Target: SiaC family regulatory phosphoprotein domain-containing protein from Cytophagales.

Target sequence: MKNIFLEETDDGPQLNFNFNDGVFEVKGTSMPEHPDEYYREVLTHLQIYVDDPTASKTTMVFKFLYFNTGTNPIIMRLLETLEKLMDKSHKVEVQWVYEHDDMDMKEVGEYFNALTQLDIKLFPIESID

Starting minibinder sequence: DEEEEEIIERKFERLRKQFPDDGEELEEAYHELRRNKDAETIERLKEAQMKAAKALKRKVREDKDFDPDLRRFLRSFLADMFMEYLELRRRQ

All structures and binding outcomes here come from prediction, and none has been measured.

## Step 1

Q: Arg72, in the binder's helix 4, lies against the target's Glu80 and forms a salt bridge with it. What does R72H do?

A: Predicted affinity increases, and this becomes the working design. His72 contacts the target's Pro73, Met76, Arg77 and Glu80, hydrogen bonding to the last two. Its compact polar ring probably fits this patch more closely than arginine does.

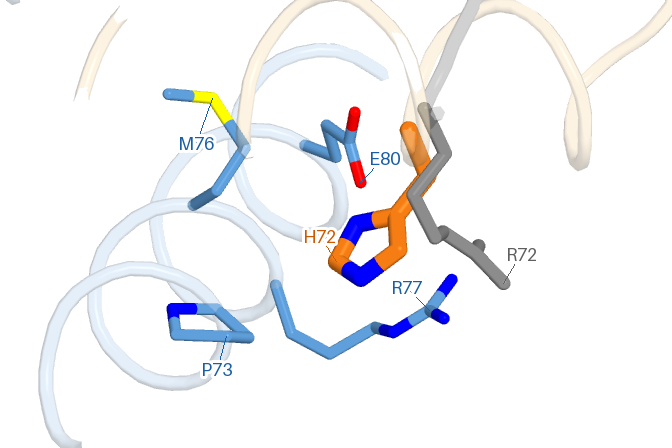
R72H (old side chain gray, new orange) with the target's Pro73, Met76, Arg77 and Glu80 (blue). Only one of the repeated predictions is pictured each time, with dashes for its possible hydrogen bonds; a bond that most other predictions lack is treated as absent in the text.

## Step 2

Q: In helix 4, His72 holds that patch, Asp80 hydrogen bonds to the target's Asn72, and Leu86 touches the target's Asp104. What follows from H72W, D80T and L86Y?

A: The variant is predicted to bind worse and is set aside. Trp72 covers the same patch without the hydrogen bonds, Thr80 only grazes the target's Asn72, and Tyr86 additionally reaches the target's Val108. The lost polar contacts may outweigh the added bulk.

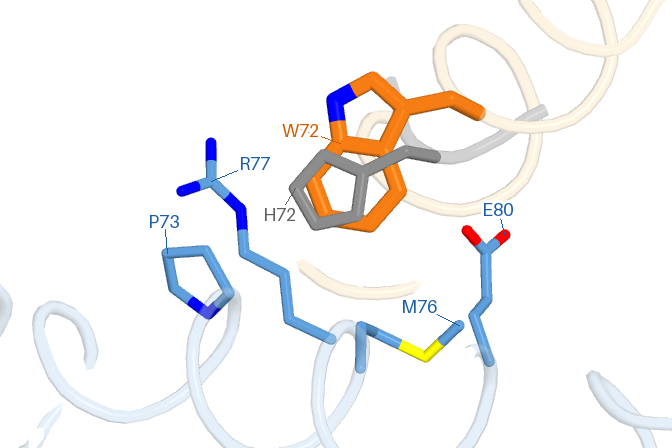
H72W with the target's Pro73, Met76, Arg77 and Glu80.

## Step 3

Q: In helix 3, Gln49 meets the target's Tyr111, and Lys57 its Asn113, Thr116 and Gln117. Helix 4's Arg75 forms salt bridges with the target's Glu80 and Glu83. How do Q49Y, K57L and R75Q fare?

A: Predicted affinity decreases sharply, and the edits are dropped. No reliable binding arrangement emerges. Removing two positive charges may contribute, but no single cause can be identified.

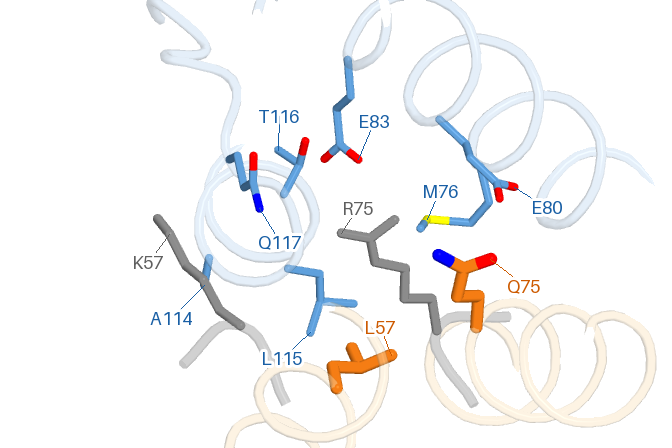
R75Q and K57L with the target's Met76, Glu80, Glu83 and Ala114 through Gln117.

## Step 4

Q: Helix 4's Phe82 rests on the target's Glu107, Val108 and Tyr111, while His72 and Leu86 touch the target's Glu80 patch and Asp104, respectively. What about H72I, F82K and L86I?

A: Predicted affinity is about unchanged, so the working design stays. Ile72 only brushes the target's Glu80, and Ile86 keeps leucine's contact. Lys82 lies along the target's Tyr111 and forms a salt bridge with its Glu107, perhaps offsetting the losses at binder position 72.

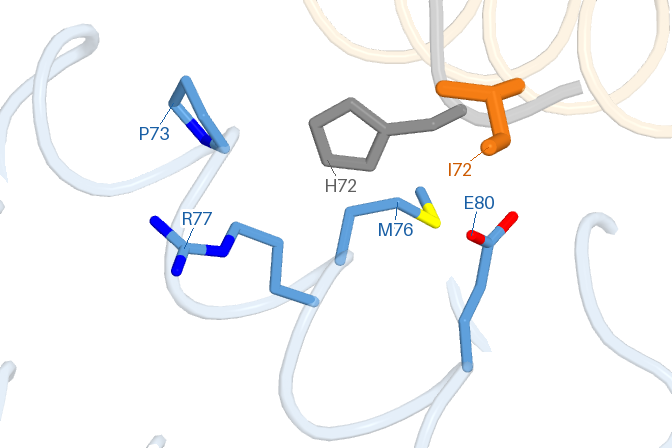
H72I with the target's Pro73, Met76, Arg77 and Glu80.

## Step 5

Q: Ala53 (helix 3) and Leu78 (helix 4) both touch the target's Tyr111 and Leu115, and helix 4's Arg90 pairs with the target's Asp104. What comes of A53L, L78E and R90Q?

A: This is a far poorer predicted binder, with no dependable docking, and it is discarded. Leu53 may crowd a tight space, while Glu78 would put a charge against a nonpolar surface.

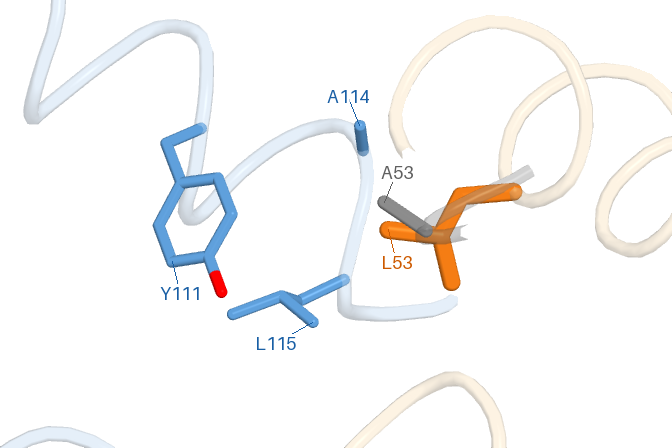
A53L with the target's Tyr111, Ala114 and Leu115.

## Step 6

Q: Along helix 4, Ser76 skims the target's Pro73 and Met76, Phe82 covers its Glu107, Val108 and Tyr111, and Arg90 pairs with its Asp104. What do S76K, F82Q and R90L do?

A: Predicted affinity decreases greatly, and none is kept. Lys76 finds no stable partner, Gln82 retains only the target's Tyr111, and Leu90 loses the salt bridge. Glutamine supplies neither phenylalanine's broad surface nor lysine's charge, which may explain part of the loss.

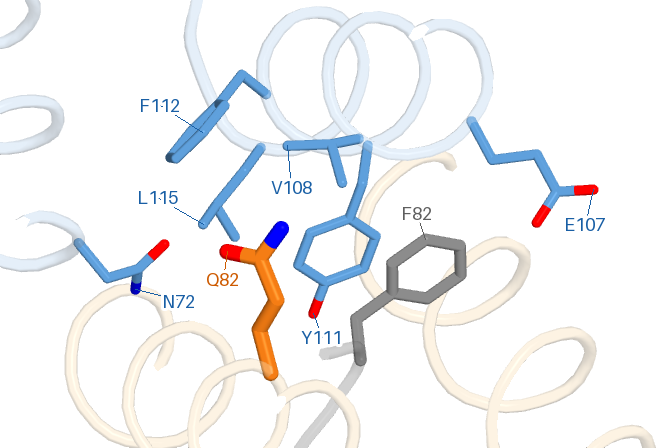
F82Q with the target's Asn72, Glu107, Val108, Tyr111, Phe112 and Leu115.

## Step 7

Q: Helix 4's Met83 lies across the target's Phe67, Asn68 and Thr69, near where binder Phe82 and Leu86 meet the target's Tyr111 and Asp104, respectively. What happens with F82V, M83S and L86A?

A: The design is predicted to bind much worse and is dropped. Val82 loses the target's Glu107, and Ala86 has no lasting contact. Ser83 hydrogen bonds to the target's Asn72 but gives up its Phe67 and Asn68. Shrinking three neighbors probably leaves the interface underfilled.

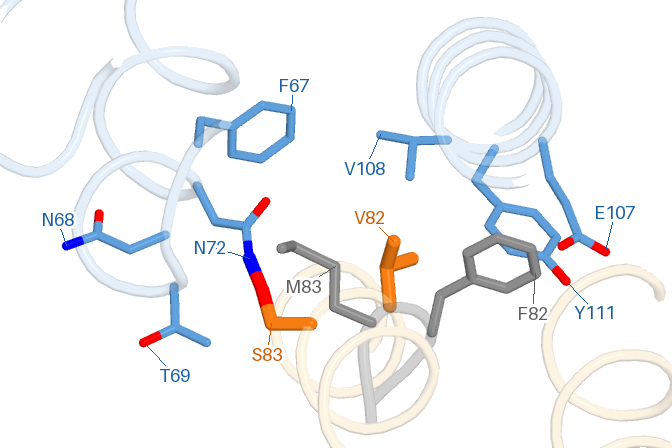
M83S and F82V with the target's Phe67, Asn68, Thr69, Asn72, Glu107, Val108 and Tyr111.

## Step 8

Q: Ala79, within helix 4, sits against the target's Asn72 and Phe112. What is the effect of A79P?

A: A large decrease in predicted affinity rules it out. Pro79 keeps both contacts and adds the target's Leu115, but binder His72 loses much of its patch. Proline lacks the backbone hydrogen that a helix needs, so it likely distorts this stretch.

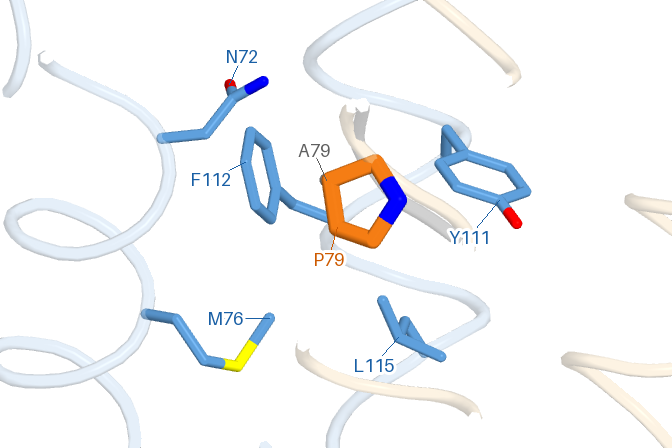
A79P with the target's Asn72, Met76, Tyr111, Phe112 and Leu115.

## Step 9

Q: Helix 3's Ala53 touches the target's Tyr111, Ala114 and Leu115. In helix 4, Asp80 bonds to the target's Asn72, and Met83 covers its Phe67 through Thr69. How do A53I, D80L and M83N fare?

A: They give a much poorer predicted binder and are not retained. Ile53 keeps alanine's partners, Leu80 touches the target's Thr69, and Asn83 trades methionine's packing for a hydrogen bond to the target's Asn72. Lost packing and crowding at binder position 53 are both plausible causes.

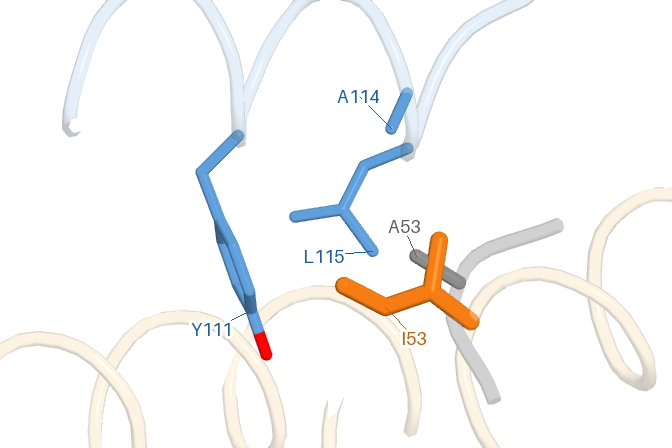
A53I with the target's Tyr111, Ala114 and Leu115.

## Step 10

Q: In helix 4, Leu78 contacts the target's Tyr111 and Leu115, Ala79 its Asn72 and Phe112, and Tyr85 just reaches its Glu107. What follows from L78P, A79G and Y85E?

A: Predicted affinity decreases steeply, no trustworthy complex is modelled, and the edits are discarded. Adjacent proline and glycine probably destabilize the helix, and Glu85 may repel the target's Glu107.

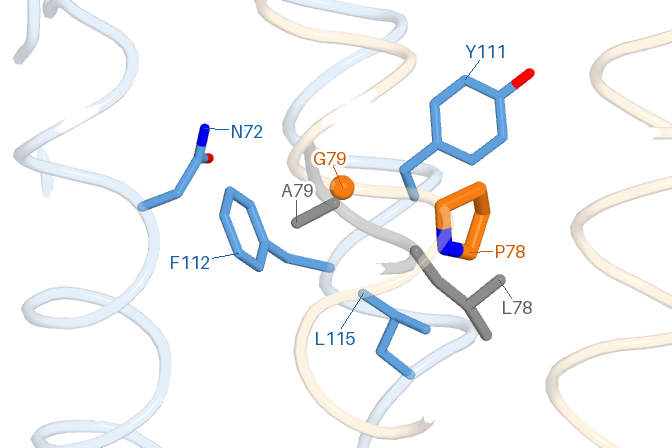
A79G and L78P with the target's Asn72, Tyr111, Phe112 and Leu115.

## Step 11

Q: Helix 3's Val60 grazes the target's Gln117, while helix 4's Leu78 and Ala79 meet the target's Tyr111 and Phe112, respectively. What about V60N, L78W and A79L?

A: The variant is predicted to bind far worse, so the working design stands. Asn60 settles against the target's Gln117, but Trp78 scarcely reaches its Tyr111 and Leu79 keeps only its Phe112. The larger side chains may prop the surfaces apart.

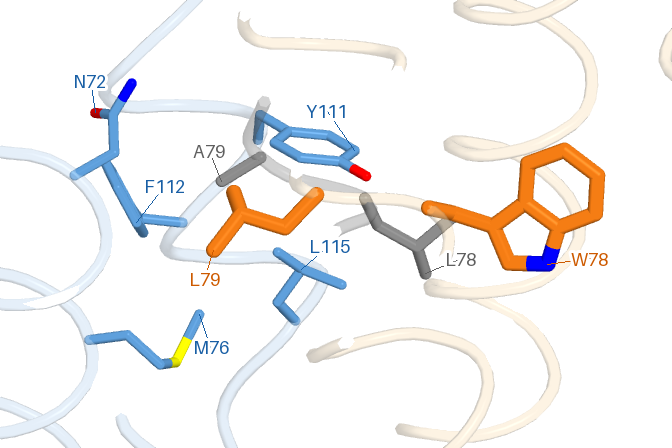
A79L and L78W with the target's Asn72, Met76, Tyr111, Phe112 and Leu115.

## Step 12

Q: On helix 4, His72 bonds to the target's Arg77 and Glu80, Arg75 to its Glu80, Glu83 and Leu115 backbone, and Asp80 to its Asn72. What do H72N, R75K and D80N do?

A: Predicted affinity decreases markedly, and they are dropped. The binder shifts: its Asn72 has no steady partner, and Lys75 keeps only the target's Glu83, although Asn80 preserves its hydrogen bond. Weakening both contacts with the target's Glu80 at once may be the problem.

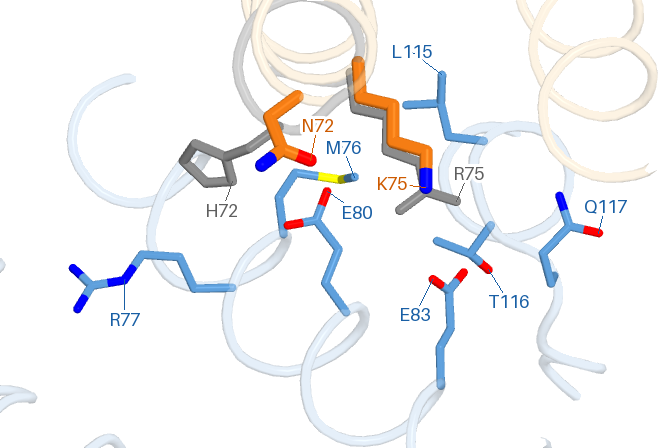
R75K and H72N with the target's Met76, Arg77, Glu80, Glu83 and Leu115 through Gln117.

## Step 13

Q: The methyl group of helix 4's Ala79 meets the target's Asn72 and Phe112. What does A79G do alone?

A: It makes a poorer predicted binder and is not kept. Gly79 only brushes the target's Asn72, Tyr111 and Leu115. Alanine probably both fills a small space and steadies the helix.

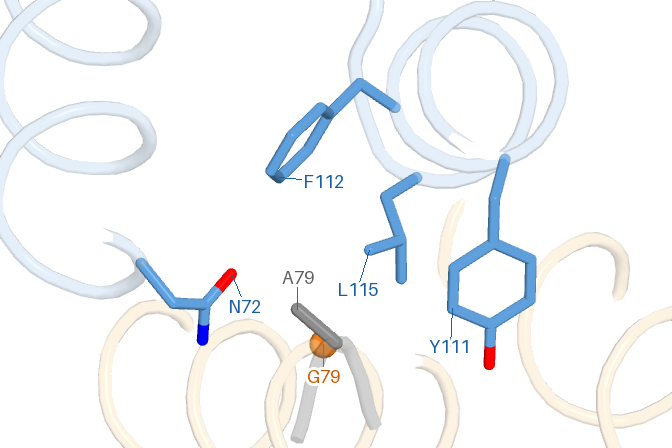
A79G with the target's Asn72, Tyr111, Phe112 and Leu115.

## Step 14

Q: Arg90, near the end of helix 4, forms a salt bridge with the target's Asp104. What comes of R90A?

A: Predicted affinity holds roughly steady, and the working design keeps arginine. Ala90 makes no persistent contact. The bridge seems dispensable, perhaps because binder Arg89 also pairs with the target's Asp104.

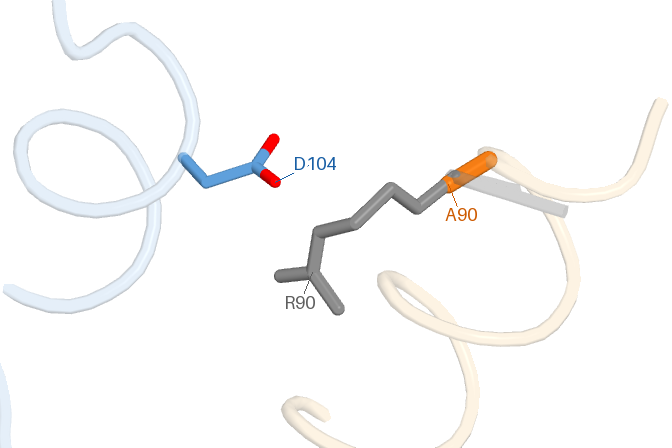
R90A with the target's Asp104.

## Step 15

Q: Gln49 (helix 3) and Phe82 (helix 4) both contact the target's Tyr111. Phe82 also meets the target's Glu107, which binder Tyr85 grazes. How do Q49N, F82L and Y85H fare?

A: The result is predicted to bind much worse and is set aside. Asn49 hardly reaches the target's Tyr111, Leu82 loses its Glu107, and His85 has no stable contact. The shorter side chains probably loosen the hold on this target helix.

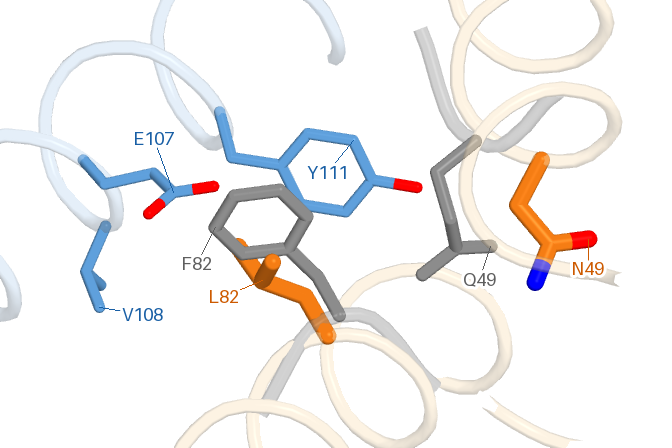
F82L and Q49N with the target's Glu107, Val108 and Tyr111.

## Step 16

Q: The binder's Asp38 (in a loop) and Lys54 (helix 3) have no steady target partners, and Ser76 (helix 4) skims the target's Pro73 and Met76. What happens with D38N, K54E and S76V?

A: Predicted affinity increases, and all three enter the working design. Val76 nestles against the target's Pro73 and Met76, while Asn38 and Glu54 stay out of contact. The new hydrophobic packing is a plausible reason, though no variant isolates it.

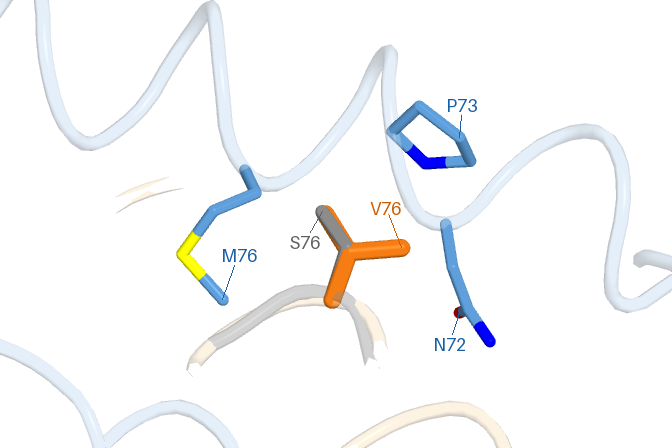
S76V with the target's Asn72, Pro73 and Met76.

## Step 17

Q: Helix 3's Lys57 and Val60 touch the target's Gln117, and helix 4's Arg75 bridges to the target's Glu80 and Glu83. What follows from K57L, V60Y and R75T?

A: Predicted affinity changes little, and the edits are not adopted. Leu57 and Tyr60 still touch the target's Gln117, and Thr75 rests on its Met76 and Leu115. Binder Arg71 takes over the bonds to the target's Glu83 and Leu115 backbone, which may compensate for losing Arg75.

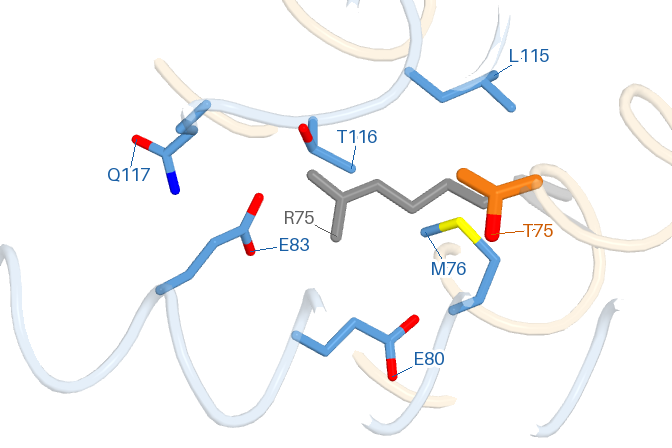
R75T with the target's Met76, Glu80, Glu83 and Leu115 through Gln117.

## Step 18

Q: In the working design, helix 4's Arg71 only grazes the target's Glu80. What does R71A do?

A: The variant is predicted to bind about as well, so arginine stays. Ala71 makes the same marginal contact. With binder Arg75 present, Arg71 appears to add little.

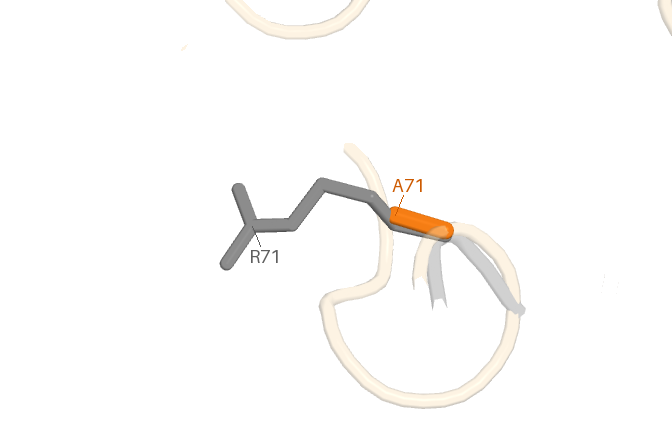
R71A, with no target residue close enough to draw.

## The final design

The best design comes from step 16 and carries D38N, K54E, R72H and S76V. It has a confidently modelled interface and is predicted to bind far better than the starting design.

Final sequence: DEEEEEIIERKFERLRKQFPDDGEELEEAYHELRRNKNAETIERLKEAQMKAAEALKRKVREDKDFDPDLRHFLRVFLADMFMEYLELRRRQ

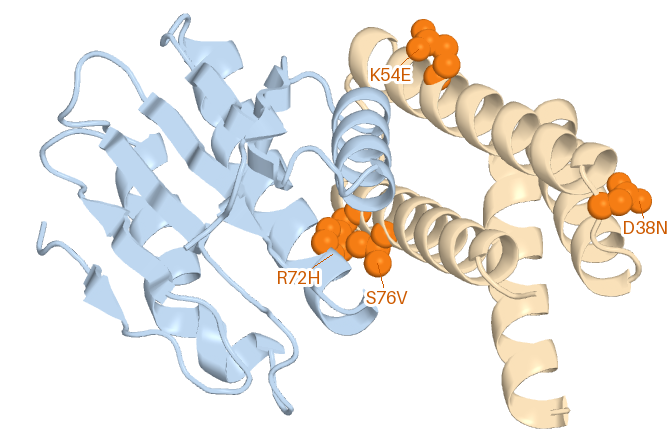
The final complex, with the target pale blue, the binder pale orange and the changed side chains as orange spheres.

## What the target wants

The predictions favor two intact binder helices meeting the target's Tyr111, Phe112 and Leu115. The clearest preference is alanine at binder position 79, over glycine or proline. Evidence from combined edits also favors Gln49, a small Ala53, hydrophobic Leu78 and Met83, and Asp80 bonding to the target's Asn72. Binder position 82 appears to need reach to the target's Glu107 and Tyr111, from phenylalanine or possibly lysine.

Around the target's Pro73 and Met76, the predictions favor histidine over arginine at binder position 72 and, less certainly, valine at 76. They also favor an arginine, at binder position 75 or possibly 71, that reaches the target's Glu83 and Leu115 backbone. Binder Arg90 looks optional.

The changes to avoid are proline or glycine in the middle of helix 4, extra bulk or charge in the snug center, and shrinking several contacting side chains at once.